Reshaping a nanobody against the flagellar assembly factor FliW

The target was FliW from Clostridiaceae, with this sequence: MVIDSKFFGQIEAADEDIIYFEEGLLGLEDVKKFILVDIEGESSFKCLQSADSQEIAFIVISPWEVEEGYQVDIDDEELITLQDNDLSDIFIYSIVTLSQDKMTANLIGPIILNTKTKRGKQIVLNNSKYTTKHIIKYFAKKE

The starting design was a 113-residue nanobody: QVQLQESGGGLVQAGGSLRLSCAASGNFLLGLLMGWYRQAPGKEREFVAAILINGEKSYADSVKGRFTISRDNAKNTVYLQMNSLKPEDTAVYYCASLLFDYWGQGTQVTVSS

Predicted structure:
């Protein structure tokens, strides 16, 4: 199948590449189908593109790329929603947002993906040491 | 070779409009976070606008409502539509790839009274 993205053009995807967010995302509860796309293969950044809405895409990064000691506690109820108890199938991403001229990561509201069941969920952590706007200090070397 | 190439500057009367373009060549990640800055004579370079590759935008307060940043990711190009121009907008405008701290050569914008 081909998924249209306003930002990334046409993306070839198999039906099994679709990640289903039964509850959507916070503030976008009606958007439930996404694909995860690499940005130039070797970057820490990926794109979470809506399969149905070409204008909806999120830049995501592993929270451990920006906070080495990042901790997330996924309770049993969240794991049941993801339809698997095996943490080896779980991948965690933080949504990247723009604050003035800096990228920020939402460390309080990570996205949890189960790559085996193709289910995703955004959770809100009860951890006061994290912020929704953690500044990303990422500079690639000049060529 | 990585390059940022600005175009679209020039002379315009107050109240007029200009559209700046910045084409990025090389690594696609150059376009991940793009911004416009400006520098008037005798002043420090100041932030104007930035855009994330997914279309999320931000603006300096001095240009909100008058300037619009946009992008065409197929062309790896970022635009700055400048409306309702004022003499205070006179400056050299620089395009930047902020992830890489990489800067263009700048384009002159002059707004006459």
């Amino acid at each position: 199948m081909v998924i249209d993205s306003k930002f990334f053009g046409q993306i070839e995807a198999a039906d099994e590449d679709i990640i289903y967010f039964e509850e959507g995302l916070l503030g976008l509860e009606d958007v439930k189908k996404f694909i995860l796309v690499d940005i130039e293969g070797e970057s820490s950044f990926k794109c979470l593109q809506s399969a149905d809405s070409q204008e909806i895409a999120f830049i995501v990064i592993s929270p451990w790329e920006v906070e080495e000691g990042y901790q997330v506690d996924i309770d049993d109820e969240e794991l049941i929603t993801l339809q698997d108890n095996d943490l080896s199938d779980i991948f965690i991403y933080s949504i990247v947002t723009l604050s003035q001229d800096k990228m920020t990561a939402n460390l309080i509201g990570p996205i949890i993906l189960n790559t085996k069941t193709k289910r995703g969920k955004q959770i809100v952590l009860n951890n006061s040491k994290y912020t929704t706007k953690h500044i990303i200090k990422y500079f690639a070397k000049k060529e | 070779q990585v390059q940022l190439q600005e175009s679209g500057g020039g002379l315009v009367q107050a109240g007029g409009s200009l559209r700046l373009s910045c084409a990025a060549s090389g690594n696609f990640l150059l376009g991940l976070l793009m911004g416009w800055y400006r520098q008037a004579p005798g002043k420090e370079r100041e932030f104007v606008a930035a855009i994330l590759i997914n279309g999320e935008k931000s603006y300096a307060d001095s240009v909100k409502g008058r300037f619009t940043i946009s992008r065409d990711n197929a062309k790896n190009t970022v635009y700055l539509q400048m409306n309702s121009l004022k003499p205070e907008d006179t400056a050299v405008y620089y395009c930047a790839s902020l992830l890489f701290d990489y800067w263009g050569q700048g384009t002159q914008v002059t707004v006459s009274s």

Its CDR2 lay against a largely hydrophobic patch including target I59, L98 and M103. CDR1 reached target F8, I39 and F45, while CDR3 met target D101 and the loop around Y138. From the framework, binder Y37 hydrogen-bonded to target D101, and binder N73 to the backbone of target F7.

All structures and outcomes here were computed, and none of the nanobodies was made or assayed. Each candidate was built on the best design so far and compared with it. Replacements always refer to the binder, whose numbering is sequential rather than Kabat or IMGT.

1. L32N/L52F changed two leucines, the first resting on target F45 and M103, the second on target I59 and M103. The modelled interface deteriorated sharply. The nanobody shifted, with N32 touching only target I39 and F52 spreading onto target V96, T97 and L98, while binder Y37 lost target D101. Added bulk and polarity may both have disturbed the hydrophobic fit.

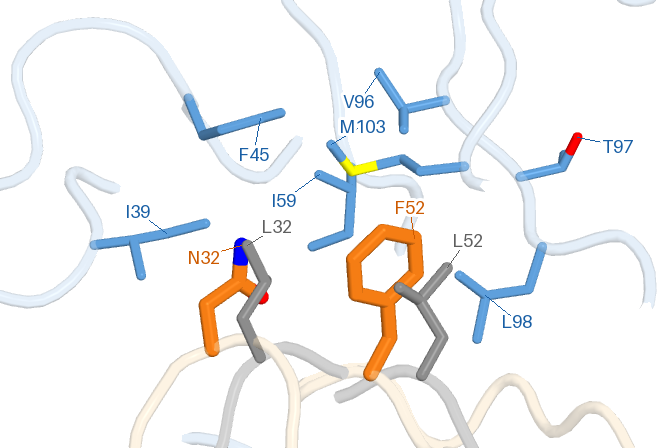
L32N/L52F near target F45, I59 and M103, with old side chains gray, new ones orange and target residues blue. Throughout, dashed lines are the polar contacts of just the one model drawn; the text follows the consensus of the predictions, so the two can differ.

2. In K57G/S58R, the lysine had only grazed target L98, whereas the serine had packed against target L98 and Q100 and hydrogen-bonded to the Q100 backbone. Computed binding went down steeply. No reliable pose emerged. Arginine may have been too long for the serine's site, or glycine may have loosened the strand.

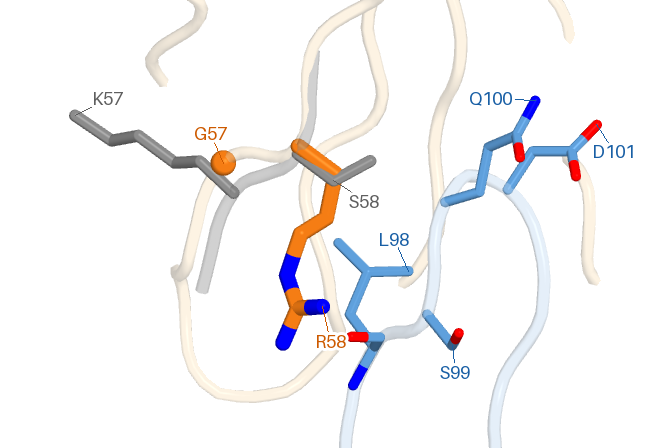
K57G/S58R laid onto the earlier pose, beside target L98, Q100 and D101.

3. G31L/F100S replaced a glycine without lasting target contact and a phenylalanine lying on target A140. The pair was predicted to improve binding and was carried forward. L31 also stayed clear of the target and S100 just brushed target K142, but binder L99 gained target M103. Perhaps CDR3 settled better without the ring, though the contacts explained little.

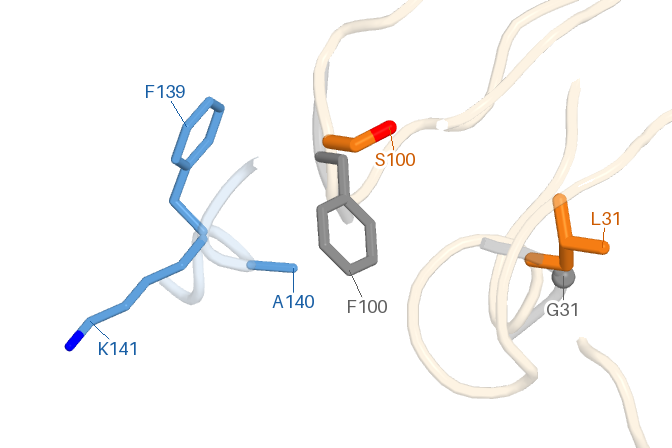
G31L/F100S with target F139, A140 and K141.

4. G55S/E56K altered a glycine at the edge of target F7 and a glutamate that lay along target T97 and L98, hydrogen-bonding to the L98 backbone. A severe drop in computed binding followed. The complex could not be placed with confidence. Lysine cannot accept a hydrogen bond as a carboxylate does, and serine may have strained a turn suited to glycine.

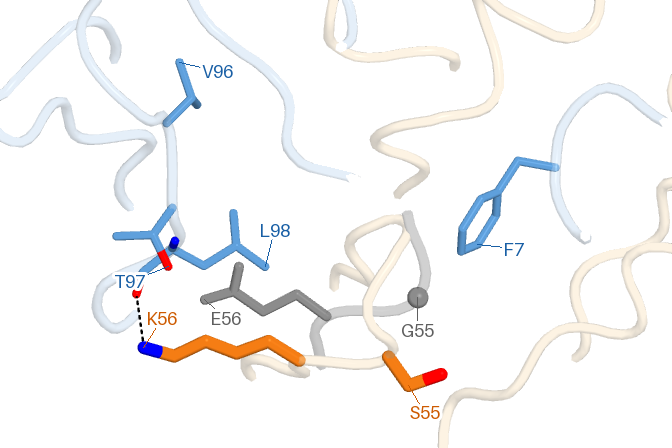
G55S/E56K near target F7, T97 and L98.

5. Before L30F/N54S, the leucine had skimmed target A140 and K141, and the asparagine had touched target I59 and hydrogen-bonded to the backbone of target A57. The modelled interface deteriorated. F30 settled on A140 and S54 kept I59, but the hydrogen bond disappeared, probably because serine was too short.

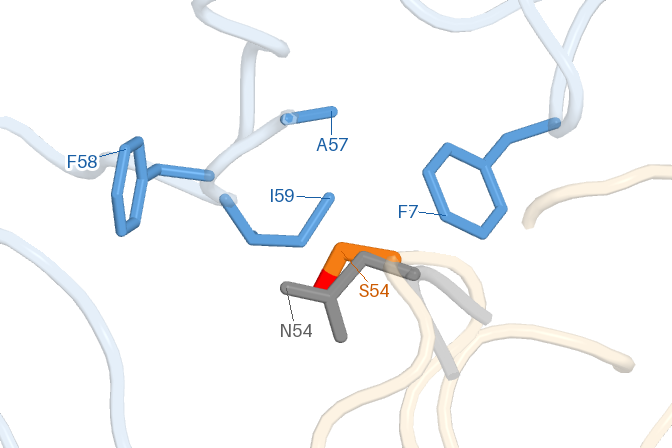
N54S beside target A57, F58 and I59.

6. L32I/G55P exchanged the leucine then contacting target F45, I59 and M103, along with the glycine near target F7. Computed binding went down. Of those partners, I32 retained only I59, and P55 made no stable contact. Branching next to the backbone may have spoiled the reach of residue 32, while proline may have distorted the turn.

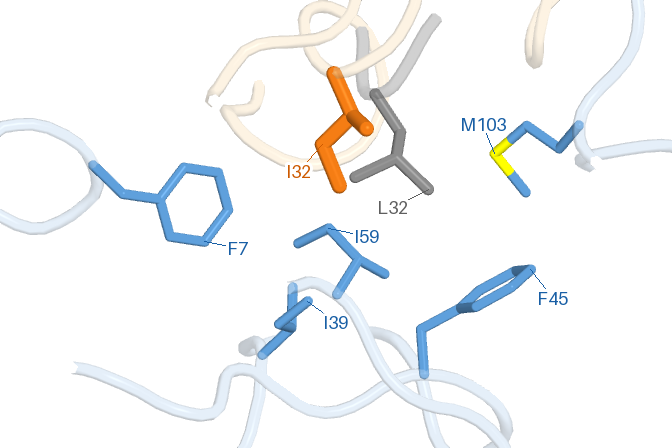
L32I among target F45, I59 and M103.

7. L29D/L99Y replaced one leucine touching target S43, F45, Y138 and A140, and another touching target M103 and Y138 while sharing a backbone hydrogen bond with target A140. The modelled interface improved, making this the best design so far. D29 only grazed target E40 and G41, but Y99 packed against target E42, F45, M103 and Y138 and hydrogen-bonded to E42. The ring plausibly took over hydrophobic surface that residue 29 had left, with its hydroxyl adding a polar anchor.

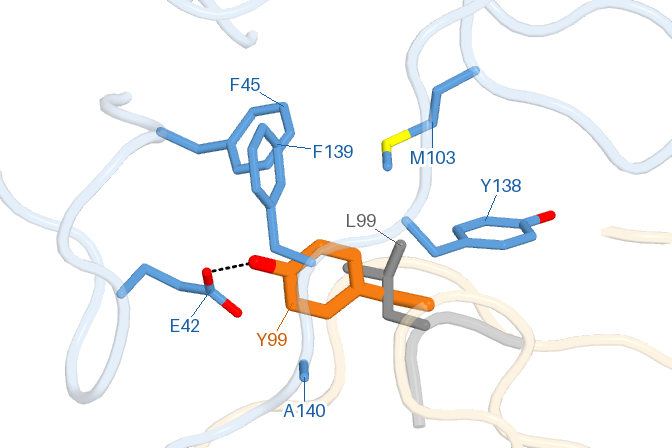
L99Y with target E42, F45, M103 and Y138.

8. L52E/N54S changed the leucine on target I59 and M103 and the asparagine bonded to the backbone of target A57. It was predicted to impair binding severely. No dependable pose was found. Since N54S had done less harm in candidate 5, a charge pressed into the hydrophobic patch was the likely additional burden.

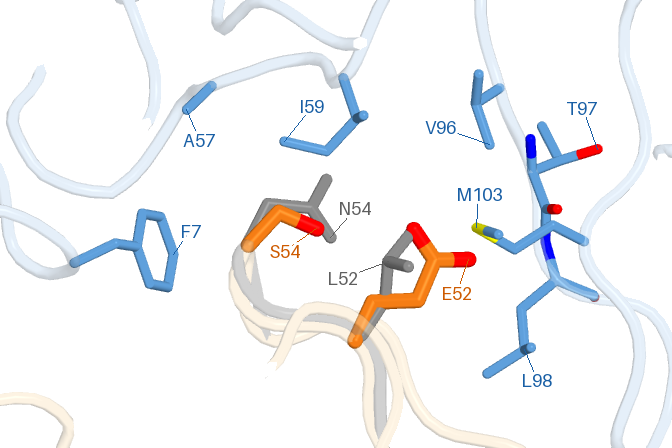
L52E/N54S laid onto the earlier pose, near target A57, I59 and M103.

9. E56R/L98H replaced the glutamate bonded to the backbone of target L98 and the binder's own L98, which leaned on target D101. Computed binding fell a long way. As in candidate 4, a positive residue at 56 came with an unresolved pose, suggesting that the glutamate mattered, although the histidine could have contributed.

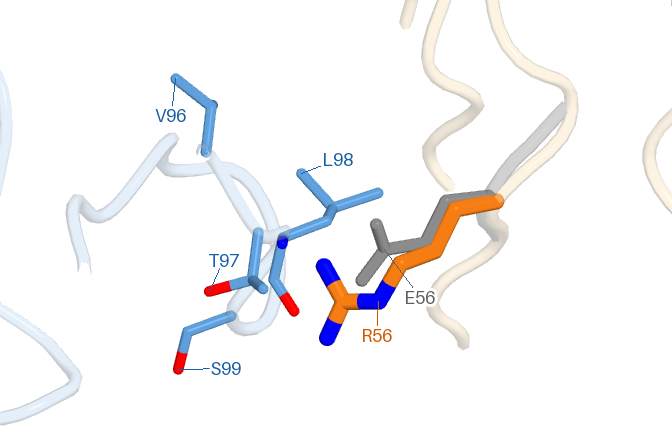
E56R laid onto the earlier pose, alongside target T97, L98 and S99.

10. F28P/L98I altered a phenylalanine that by then barely reached target E40, plus the leucine against target D101. Computed binding went up, and both replacements were kept. P28 and I98 made much the same contacts as their predecessors. Binder Y99, however, left target F45, packed against target I136 and hydrogen-bonded to the backbones of target M103 and I136. The benefit may therefore have been indirect, through a better seated tyrosine.

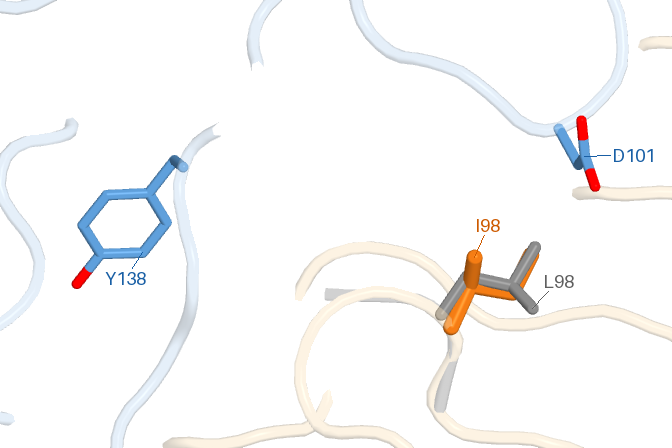
L98I beside target D101 and Y138.

11. Y59W/Y99F changed two tyrosines. The first had hydrogen-bonded through its backbone to target Q100. The second had packed against target M103, I136 and Y138 and bonded to the M103 and I136 backbones. The modelled interface deteriorated drastically. No convincing pose remained. Phenylalanine lacks the hydroxyl that presumably made those bonds, but the bulky tryptophan may also have interfered.

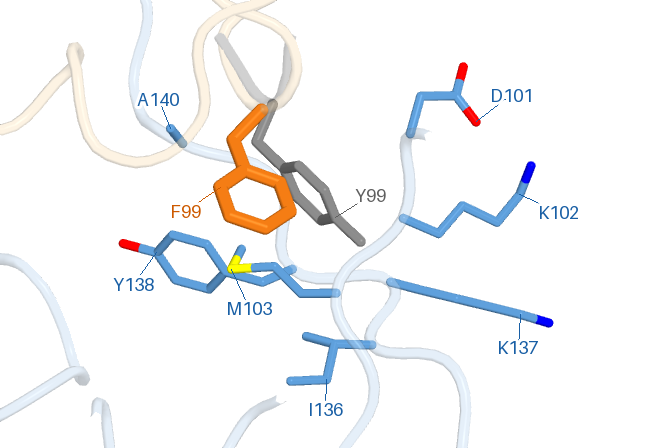
Y99F laid onto the earlier pose, with target M103, I136 and Y138.

12. In L33F/L52Q, the first leucine had rested on target L98 and the second on target I59 and M103. The prediction was for greatly impaired binding. F33 extended to target V96 and M103, while Q52 touched target I59 and L98. Binder residues 32 and 52 both lost M103, so the ring may have crowded its neighbours, and glutamine probably suited the nonpolar site poorly.

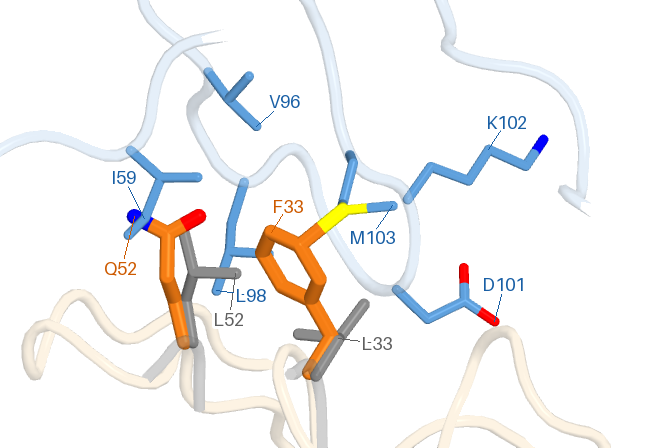
L33F/L52Q against target I59, V96, L98 and M103.

13. N54Q/G55S lengthened the asparagine that contacted target A57 and I59 and replaced the glycine beside target F7. Computed binding went down heavily. The pose moved, Q54 lay against target K6 and F7 without the A57 hydrogen bond, and S55 found no steady partner. Binder Y59 also lost its bond to target Q100. The turn seemed sensitive to side-chain length, loss of glycine, or both.

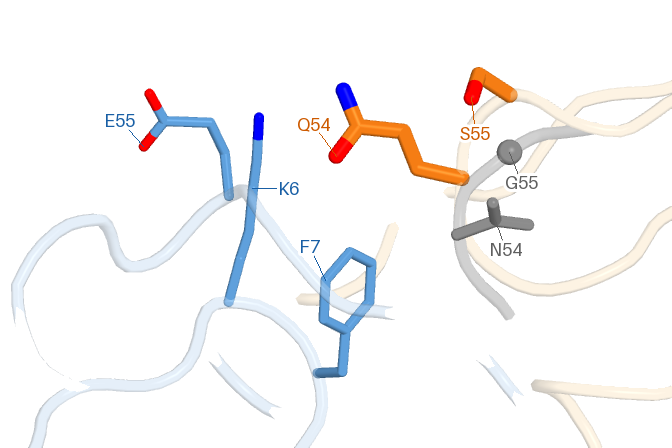
N54Q/G55S near target K6 and F7, with the old binder laid onto the new pose.

14. Y99M/Y102P replaced the tyrosine bonded to the backbones of target M103 and I136, and another with no persistent target contact. This was predicted to impair binding. M99 packed against target F45, M103 and Y138 but formed neither hydrogen bond, and P102 stayed off the target. Hydrophobic contact alone apparently fell short at 99, though proline could have affected the loop.

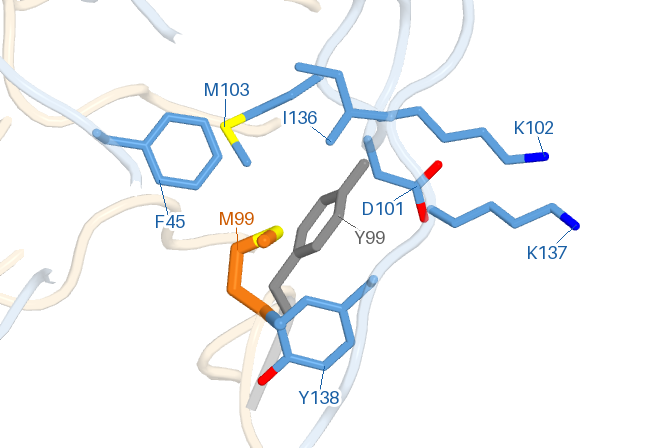
Y99M among target F45, M103, I136 and Y138.

15. L30H/Y59F changed a leucine just reaching target K141 and the tyrosine whose backbone bonded to target Q100. Computed binding stayed about level, and the pair was not adopted. H30 gained target Y138 and A140, while F59 only brushed Q100. Either the effects offset each other or neither mattered much.

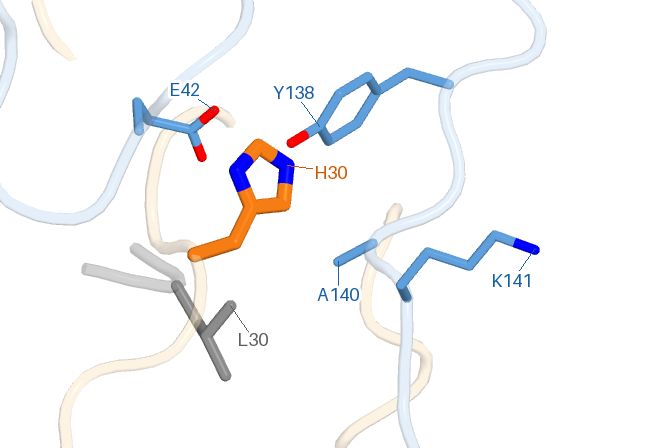
L30H near target Y138, A140 and K141.

16. L52Y/N54F put rings in place of the leucine on target I59 and M103 and the asparagine on target A57 and I59. The modelled interface deteriorated greatly. Y52 added target V96 and L98 and a hydrogen bond to the V96 backbone, and F54 added target F7 and F58. Yet residue 54 no longer bonded to A57, nor binder E56 to the backbone of target L98. The extra bulk probably pushed CDR2 away from its polar anchors.

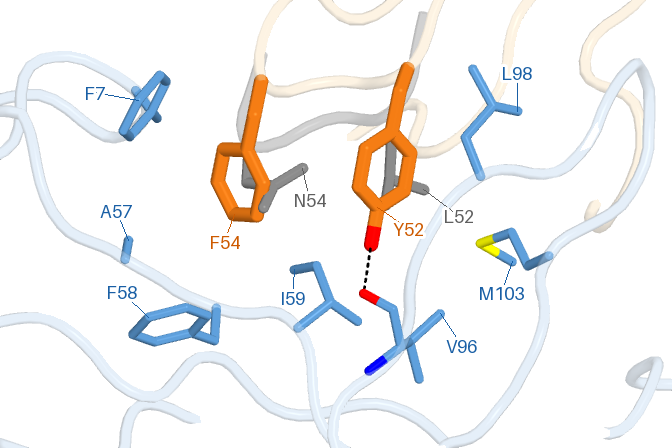
L52Y/N54F with target A57, I59, V96, L98 and M103.

The best design overall was candidate 10, which carried F28P/L29D/G31L/L98I/L99Y/F100S. It had a confidently modelled interface and was predicted to bind far better than the starting design.

Its sequence was: QVQLQESGGGLVQAGGSLRLSCAASGNPDLLLLMGWYRQAPGKEREFVAAILINGEKSYADSVKGRFTISRDNAKNTVYLQMNSLKPEDTAVYYCASIYSDYWGQGTQVTVSS

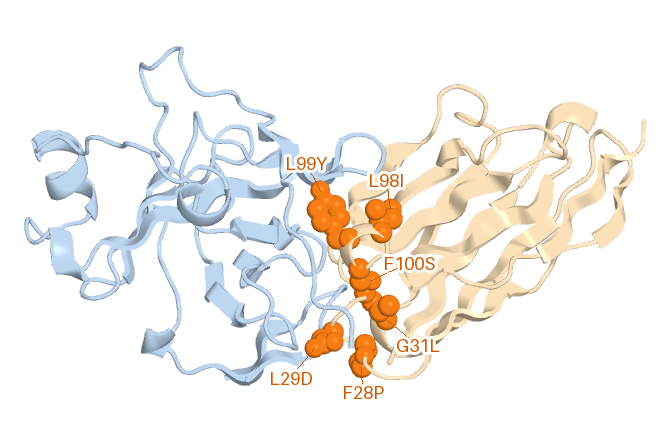
The final complex, with the target pale blue, the binder pale orange and side chains that differ from the start shown as orange spheres.

Because replacements came in pairs, individual preferences remain inferences. The predictions favor medium-sized aliphatic side chains on the patch formed by target F45, I59, L98 and M103, supplied by binder L32, L33 and L52. Around it, they favor polar groups that reach the target's backbone: binder N54 to target A57, E56 to L98, S58 to Q100, and Y99 to M103 and I136. Binder I53 on target F8 and I59, and the framework contacts of binder Y37, F47 and N73, persisted in the final design.

The predicted gains came from CDR1 and CDR3, where positions 28, 29, 31, 98 and 100 accepted change. The predictions argue against aromatic, polar or charged residues at 52, positive charge at 56, and giving up N54, G55 or Y99. On this target, a larger side chain that touched more residues was often a poor trade for a snug fit with its hydrogen bonds intact.